The target was a recombinase family protein from Kribbella.

Target sequence: MKLVHGDIMEIREKQKPYVAVYIRELPMMSASDFRRARDGLIRFGQSRGLKVDDIFEEKLESVPDAFTQMIAKLQAVKGNVLIIPGVHHLTGLGNHPMEVLAAFHSYGIEILIAGHVE

Starting nanobody, numbered sequentially along the chain: QVQLVESGGGLVQAGGSLRLSCAASGRTSGIFFIGWFRQAPGKEREIVGAITWRLGLTYYADSVRGRVTISRDYAQNTVYLQMNSLKPEDTAVYYCAASLNARFRRFYPGYEDSYWGQGTQVTVSS

A model of the two together, with the target as the first chain:
């Protein structure tokens, strides 16, 4: 680079965020309900200009295995976003869901709560 | 290498409370989570709960949910297990264990990248 005036302008590199989805199988959720909710989270991300990179699916018997693997990934990657269907998917993780959200916020993880999506 | 030392066990009456400590030393920067386990006489070792090292997020087994709290002092490399409303069936040797691995279902004695303390006895009298 030629320094015409002796100054180097720092070009701020814009990084695509790493986007994860966390969704838990719930006791009254059919397989088709689960697939619909999962696909809805992907569409929710798309509507916000976000491309989902990984989907962490928590089976009833696997709690909290998918959750802990997701945390490991989010901690390894900077500039990340987590999409969840609702705070009730965080029940039993931490002392209560708001504690989980606060911990993620403190660590710099951006959380998007999709709610009822298709 | 990670070394873990439990302390705080003892004899307590039913309905009472007790706080256990797990002090970690060695190469602690690689710890992903620390778990508390217990083993009663003649029974298999079972998980009580766990805490993620950096985020401080907890998980509790259904058998103790609502009666225990796991917390950590990251600066002192120490994890605590606060147990309340103790029952005689809580009598066991309590162990802490550290995992360098995010695979929760593989967190048990003999699993790679898991380190275990020697245990501390908790006895709850009726």
């Amino acid at each position: 680079m030629k320094l015409v005036h002796g100054d180097i302008m720092e070009i701020r590199e814009k990084q695509k965020p790493y986007v994860a989805v966390y969704i838990r199988e719930l006791p009254m959720m059919s397989a088709s309900d689960f697939r619909r909710a999962r696909d809805g989270l992907i569409r929710f991300g798309q509507s916000r200009g976000l491309k989902v990179d990984d989907i962490f699916e928590e089976k009833l018997e696997s709690v909290p295995d998918a959750f802990t693997q997701m945390i490991a990934k989010l901690q390894a990657v900077k500039g990340n976003v987590l999409i969840i269907p609702g705070v009730h998917h965080l029940t039993g993780l931490g002392n209560h869901p708001m504690e989980v959200l606060a911990a993620f916020h403190s660590y710099g993880i951006e959380i998007l709560i999709a709610g009822h999506v298709e | 290498q990670v070394q873990l030392v439990e302390s705080g066990g003892g004899l307590v009456q039913a309905g009472g409370s007790l706080r256990l400590s797990c002090a970690a030393s060695g190469r602690t920067s690689g710890i992903f989570f620390i778990g508390w386990f217990r083993q009663a006489p003649g029974k298999e070792r079972e998980i009580v709960g766990a805490i993620t090292w950096r985020l401080g997020l907890t998980y509790y087994a259904d058998s103790v949910r609502g009666r225990v709290t796991i917390s950590r002092d990251y600066a002192q490399n120490t994890v605590y297990l606060q147990m309340n409303s103790l029952k005689p069936e809580d009598t066991a040797v309590y162990y802490c264990a550290a995992s360098l691995n995010a695979r929760f279902r593989r967190f048990y004695p003999g699993y790679e990248d898991s380190y275990w303390g020697q245990g501390t006895q908790v006895t709850v009298s009726s």

All structures and binding outcomes described here are computational predictions, and none came from an assay.

## Mutant 1

T52I/R103S/F104L was predicted to strengthen binding and became the current lead. In CDR2, Ile52 packed against target Ile71, which threonine had only grazed. In CDR3, the small Ser103 hydrogen-bonded to target Asp65, which arginine had scarcely reached. Leu104 kept the backbone bond to Asp65 and packed on target Val63 and Pro64. Any of the three edits may have contributed.

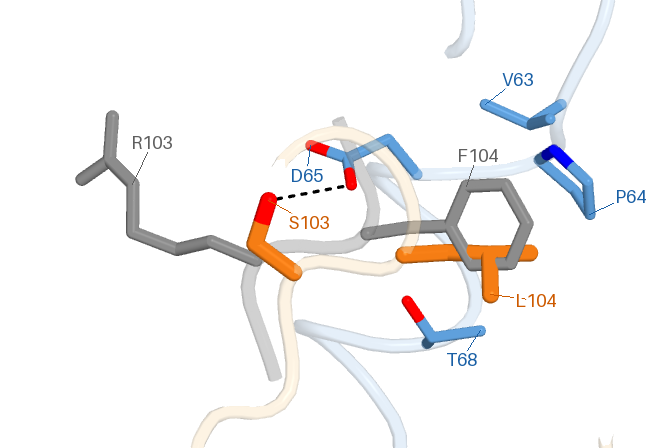
F104L and R103S near target Val63, Pro64 and Asp65, with old side chains gray, new ones orange and target residues blue. The close-ups each come from a single predicted structure, whose polar contacts are dashed; the text follows the consensus of the predictions, so the two can differ.

## Mutant 2

R54I/L55Y/R105H was computed to be strongly unfavorable. Ile54 and Tyr55 added CDR2 packing against target Gln75, but His105 lost the salt bridges that arginine had made with target Glu61 and Asp65. Histidine is shorter and mostly uncharged, so the lost charge pairing may have outweighed the added packing.

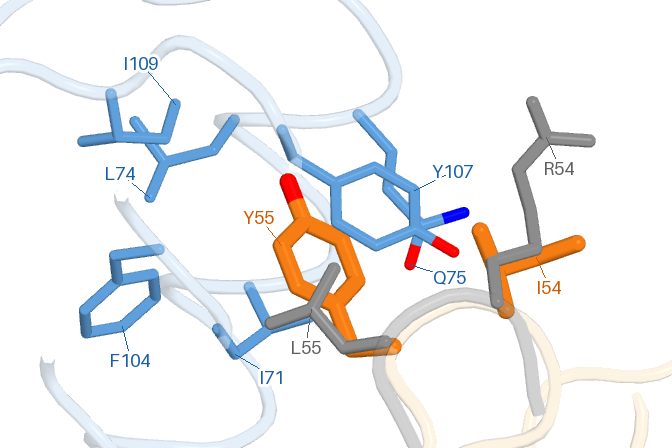
L55Y and R54I near target Ile71, Gln75, Phe104 and Tyr107.

## Mutant 3

Predicted binding was stronger with R54S/Y108V, which became the current lead. Binder Arg54 had hydrogen-bonded to target Tyr107, whereas Ser54 bonded to target Gln75, perhaps at less cost in side-chain flexibility. CDR3 position 108 had no stable contact before or after, although an indirect effect remained possible.

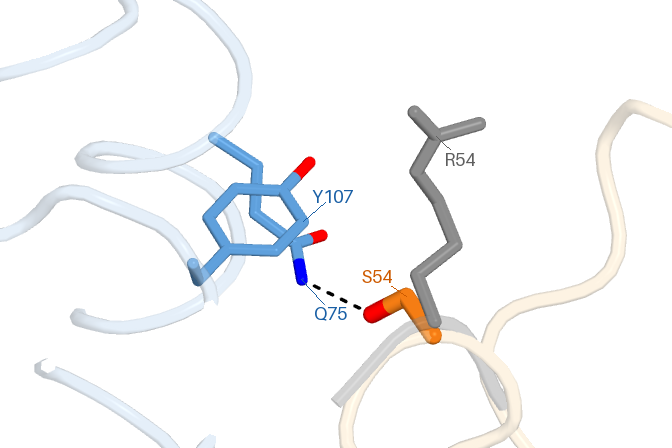
R54S near target Gln75 and Tyr107.

## Mutant 4

I52N/L55M/S103Y was expected to be a much weaker binder than the current lead. Asn52 gained a hydrogen bond to target Gln75, and Met55 kept leucine's hydrophobic partners. The bulky Tyr103 bonded to target Gln69 in place of Asp65, suggesting that new hydrogen bonds did not make up for the one to Asp65.

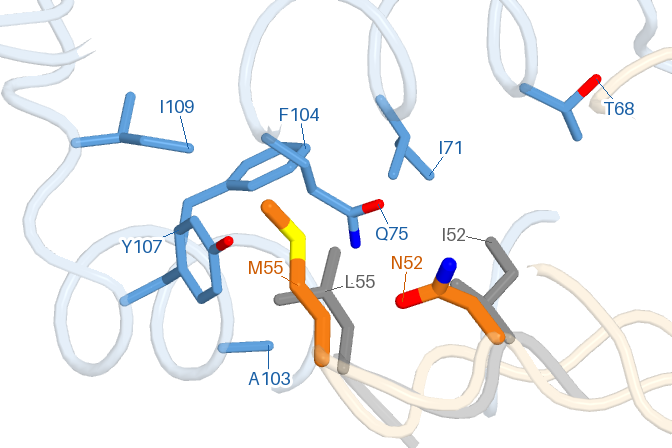
L55M and I52N near target Ile71, Gln75, Phe104 and Tyr107.

## Mutant 5

F33I/L55I was predicted to weaken binding. In CDR1, Ile33 packed on target Thr68 as phenylalanine had. Ile55 retained target Ile71 and Tyr107 but lost target Phe104, possibly because branching nearer the backbone fitted this hydrophobic patch less well.

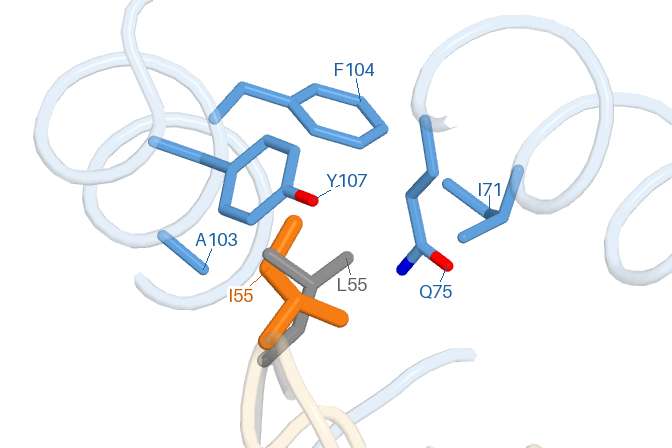
L55I near target Ile71, Phe104 and Tyr107.

## Mutant 6

S103D/R105N was computed to be highly unfavorable, and no reliable complex emerged. Binder Ser103 and Arg105 had both engaged target Asp65. Introducing a negative charge while removing a positive one probably left the loop repelling that aspartate.

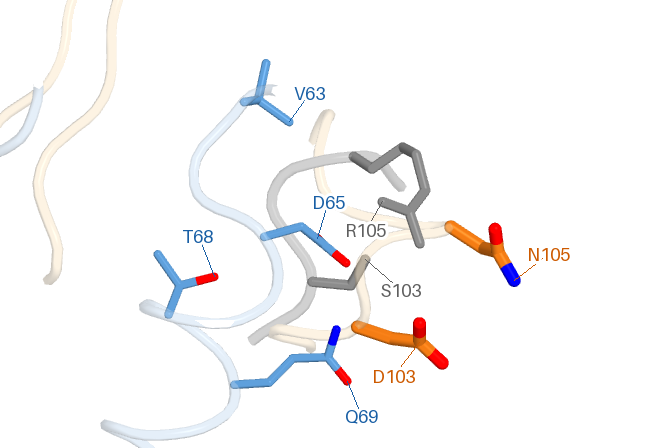
R105N and S103D, laid onto the earlier design's pose, near target Asp65.

## Mutant 7

Predicted binding was far weaker for F33M/L57P/L104F, whose placement on the target was uncertain. Binder Leu57 had packed on target Glu99, Val100 and Ala103, and proline may have both shortened its reach and distorted CDR2. Met33 also removed a ring from beside target Thr68, while the third edit restored the starting residue.

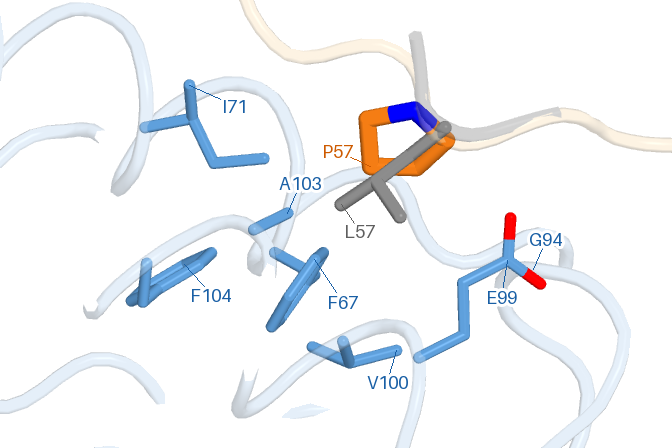
L57P, laid onto the earlier design's pose, near target Glu99, Val100 and Ala103.

## Mutant 8

S54N/A102L/S103G was predicted to weaken binding sharply and gave no dependable pose. Glycine could not reproduce the serine side chain's bond to target Asp65, and leucine may have crowded the spot where binder Ala102 met target Thr68 and Gln69. The effect of Asn54 on the bond to target Gln75 was unknown.

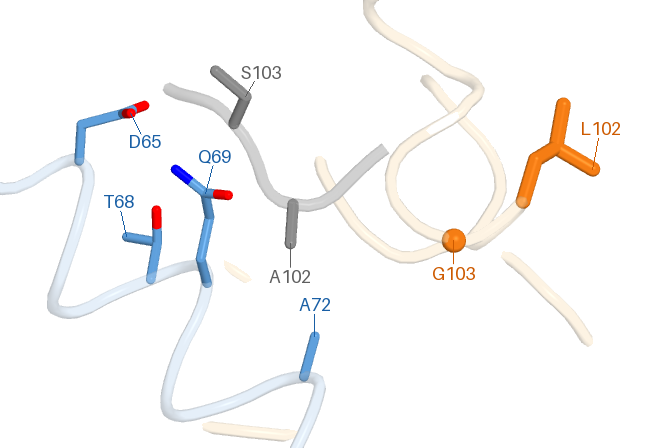
A102L and S103G, laid onto the earlier design's pose, near target Asp65, Thr68 and Gln69.

## Mutant 9

I34M/P109R was computed to be favorable and became the current lead. Neither position, in CDR1 and CDR3 respectively, made lasting contact before or after. Elsewhere, binder Ile52 gained packing on target Leu93, Leu55 reached target Ala103, and Leu104 added a backbone bond to target Thr68, while Tyr59 lost target Pro64. The edits may have acted through loop shape.

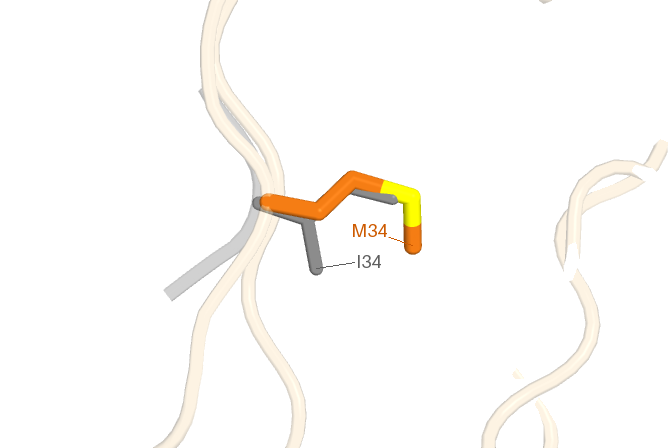
I34M, with no target residue close enough to be drawn.

## Mutant 10

F32V/L57E/Y59F was expected to be a far weaker binder and could not be placed with confidence. In CDR1, valine removed the ring that had spanned target Thr68, Ile71 and Ala72. Glu57 put a negative charge where leucine had met target Glu99 and Val100, plausibly a mismatch. Phe59 removed only a hydroxyl from the residue packing on target Val63.

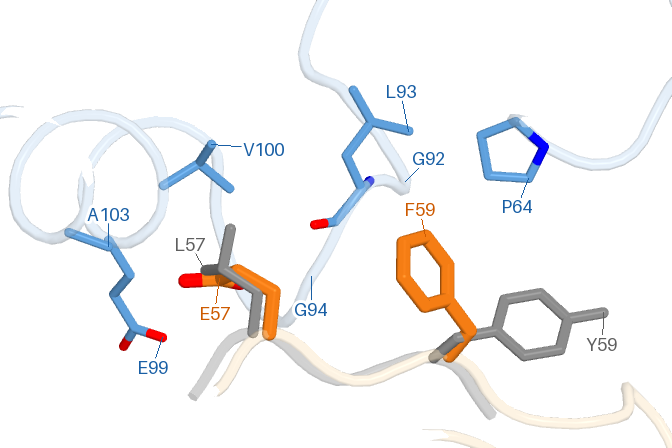
L57E and Y59F near target Pro64, Glu99, Val100 and Ala103.

## Mutant 11

Predicted binding was much weaker with Y59I/A102L. Ile59 packed on target Pro64 instead of Val63. Leu102 reached target Ala72 but lost alanine's backbone bond to Thr68 and packing on Gln69, and neighboring binder Ser103 lost its bond to target Asp65. The larger side chain may have displaced CDR3.

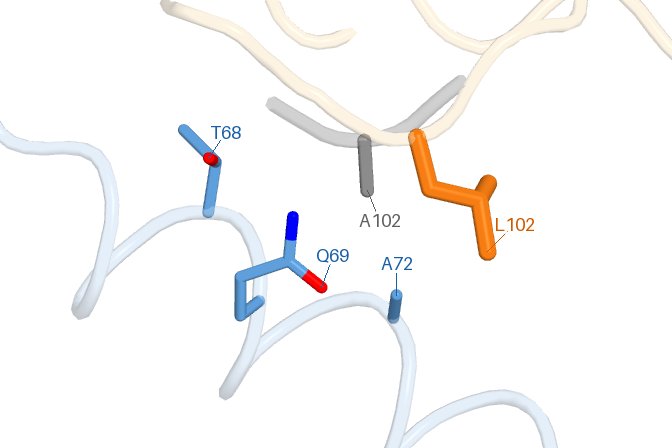
A102L near target Thr68, Gln69 and Ala72.

## Mutant 12

L104Y/V108R was computed to be unfavorable. Tyr104 kept target Pro64 and the backbone bond to Asp65, but lost leucine's contacts with Val63 and Thr68, suggesting that the ring fitted less snugly. Arg108, like valine, had no stable partner. The backbone bond between binder Thr58 and target Gly94 also disappeared.

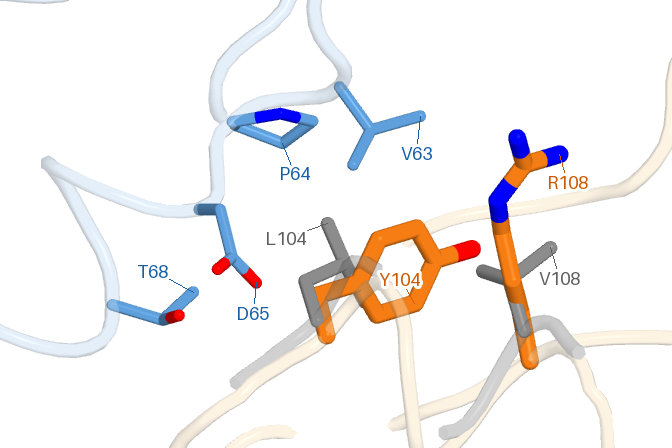
L104Y and V108R with target Val63, Pro64, Asp65 and Thr68.

## Mutant 13

F32Y/S103G/R105Y was predicted to weaken binding greatly. Tyr32 hydrogen-bonded to the target backbone at Thr68 and Ala72 but gave up packing on Thr68 and Ile71. Gly103 lost the hydrogen bond to target Asp65, and Tyr105 lost the salt bridge, probably leaving that charge poorly compensated.

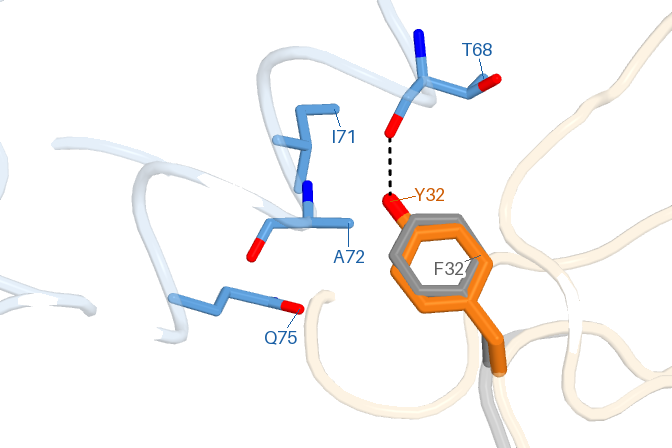
F32Y near target Thr68, Ile71 and Ala72.

## Mutant 14

F33Y/L57D was expected to be a much weaker binder, and its pose was unresolved. Tyr33 added a hydroxyl to the ring beside target Thr68. The likelier problem was Asp57, which replaced leucine's packing on target Glu99, Val100 and Ala103 with a short acidic side chain.

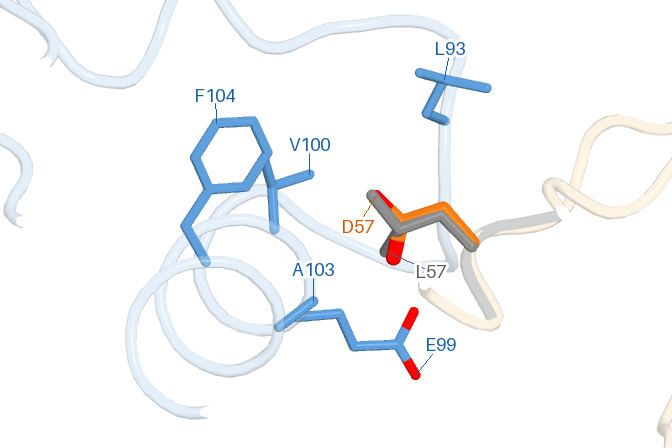
L57D, laid onto the earlier design's pose, near target Glu99, Val100 and Ala103.

## Mutant 15

Predicted binding was weaker for I52W/T58S. Trp52 traded target Leu93 for Pro64, Phe67, Ile71 and a hydrogen bond to Thr68, while Ser58 kept the backbone bond to target Gly94. However, binder Ala102 and Ser103 lost their bonds to target Thr68 and Asp65, so the large ring may have gained contacts at the expense of CDR3.

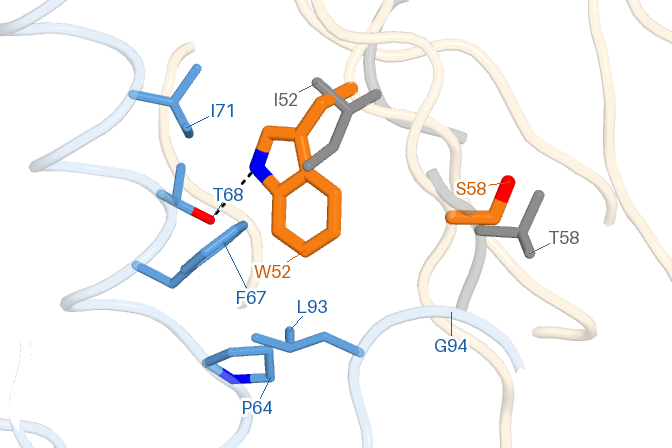
I52W and T58S near target Phe67, Thr68, Ile71 and Gly94.

## Mutant 16

I52P/L104E was computed to be strongly unfavorable, with no trustworthy pose. Glu104 placed an acid where leucine had packed on target Val63 and Pro64, probably too close to Asp65. Proline replaced the isoleucine that had met target Leu93 and may have strained CDR2.

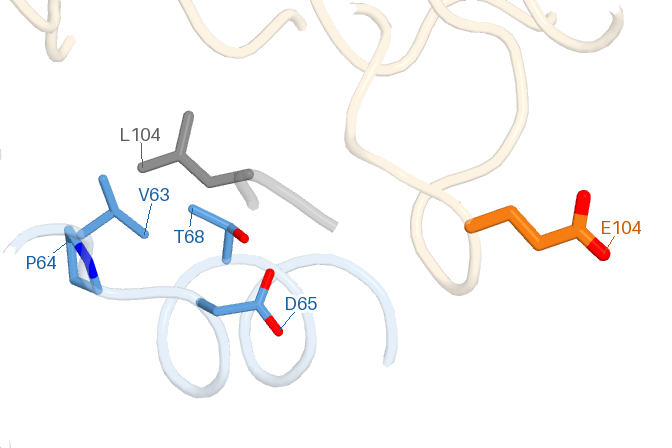
L104E, laid onto the earlier design's pose, near target Val63, Pro64 and Asp65.

## Mutant 17

L57M/S103L was predicted to weaken binding substantially. Met57 kept target Val100 and gained Phe67 but lost Glu99 and Ala103. Leu103 packed on target Asp65 and Gln69 without serine's hydrogen bond, and a nonpolar group against that charge was plausibly costly.

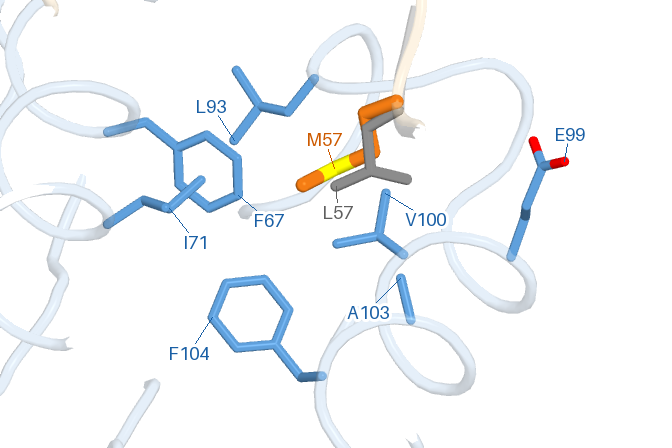
L57M near target Phe67, Glu99, Val100 and Ala103.

## Final design

The best design overall was mutant 9, carrying I34M/T52I/R54S/R103S/F104L/Y108V/P109R. Its predicted binding was far stronger than that of the starting nanobody, and its interface was modelled with confidence.

Final sequence: QVQLVESGGGLVQAGGSLRLSCAASGRTSGIFFMGWFRQAPGKEREIVGAIIWSLGLTYYADSVRGRVTISRDYAQNTVYLQMNSLKPEDTAVYYCAASLNASLRRFVRGYEDSYWGQGTQVTVSS

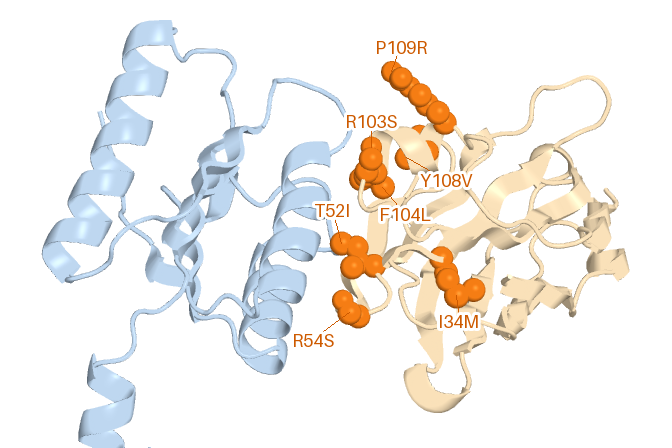
The final complex, with the target pale blue, the binder pale orange and side chains differing from the start as orange spheres.

Because edits always came in groups, the preferences at single positions are inferences. In CDR3, the predictions favored a loop fitted around target Asp65, with a small hydrogen-bonding Ser103 and a positive Arg105. Beside these, a compact Ala102 and an aliphatic Leu104 made backbone bonds to target Thr68, with Leu104 also covering target Val63 and Pro64.

Elsewhere, the predictions favored mostly hydrophobic side chains. In CDR2, Leu55 met target Ile71, Ala103, Phe104 and Tyr107, Leu57 met target Glu99, Val100 and Ala103, Ile52 met target Leu93, and Tyr59 met target Val63. Binder Ser54 and the backbone of Thr58 supplied hydrogen bonds to target Gln75 and Gly94. In CDR1, Phe32 and Phe33 laid their rings against the target helix around Thr68.

The predictions disfavored mutants with acids at binder positions 57, 103 or 104, proline at 52 or 57, added bulk at 52, 102 or 103, or no arginine at 105. Extra contacts elsewhere did not improve predicted binding when the polar bonds to target Asp65 were lost.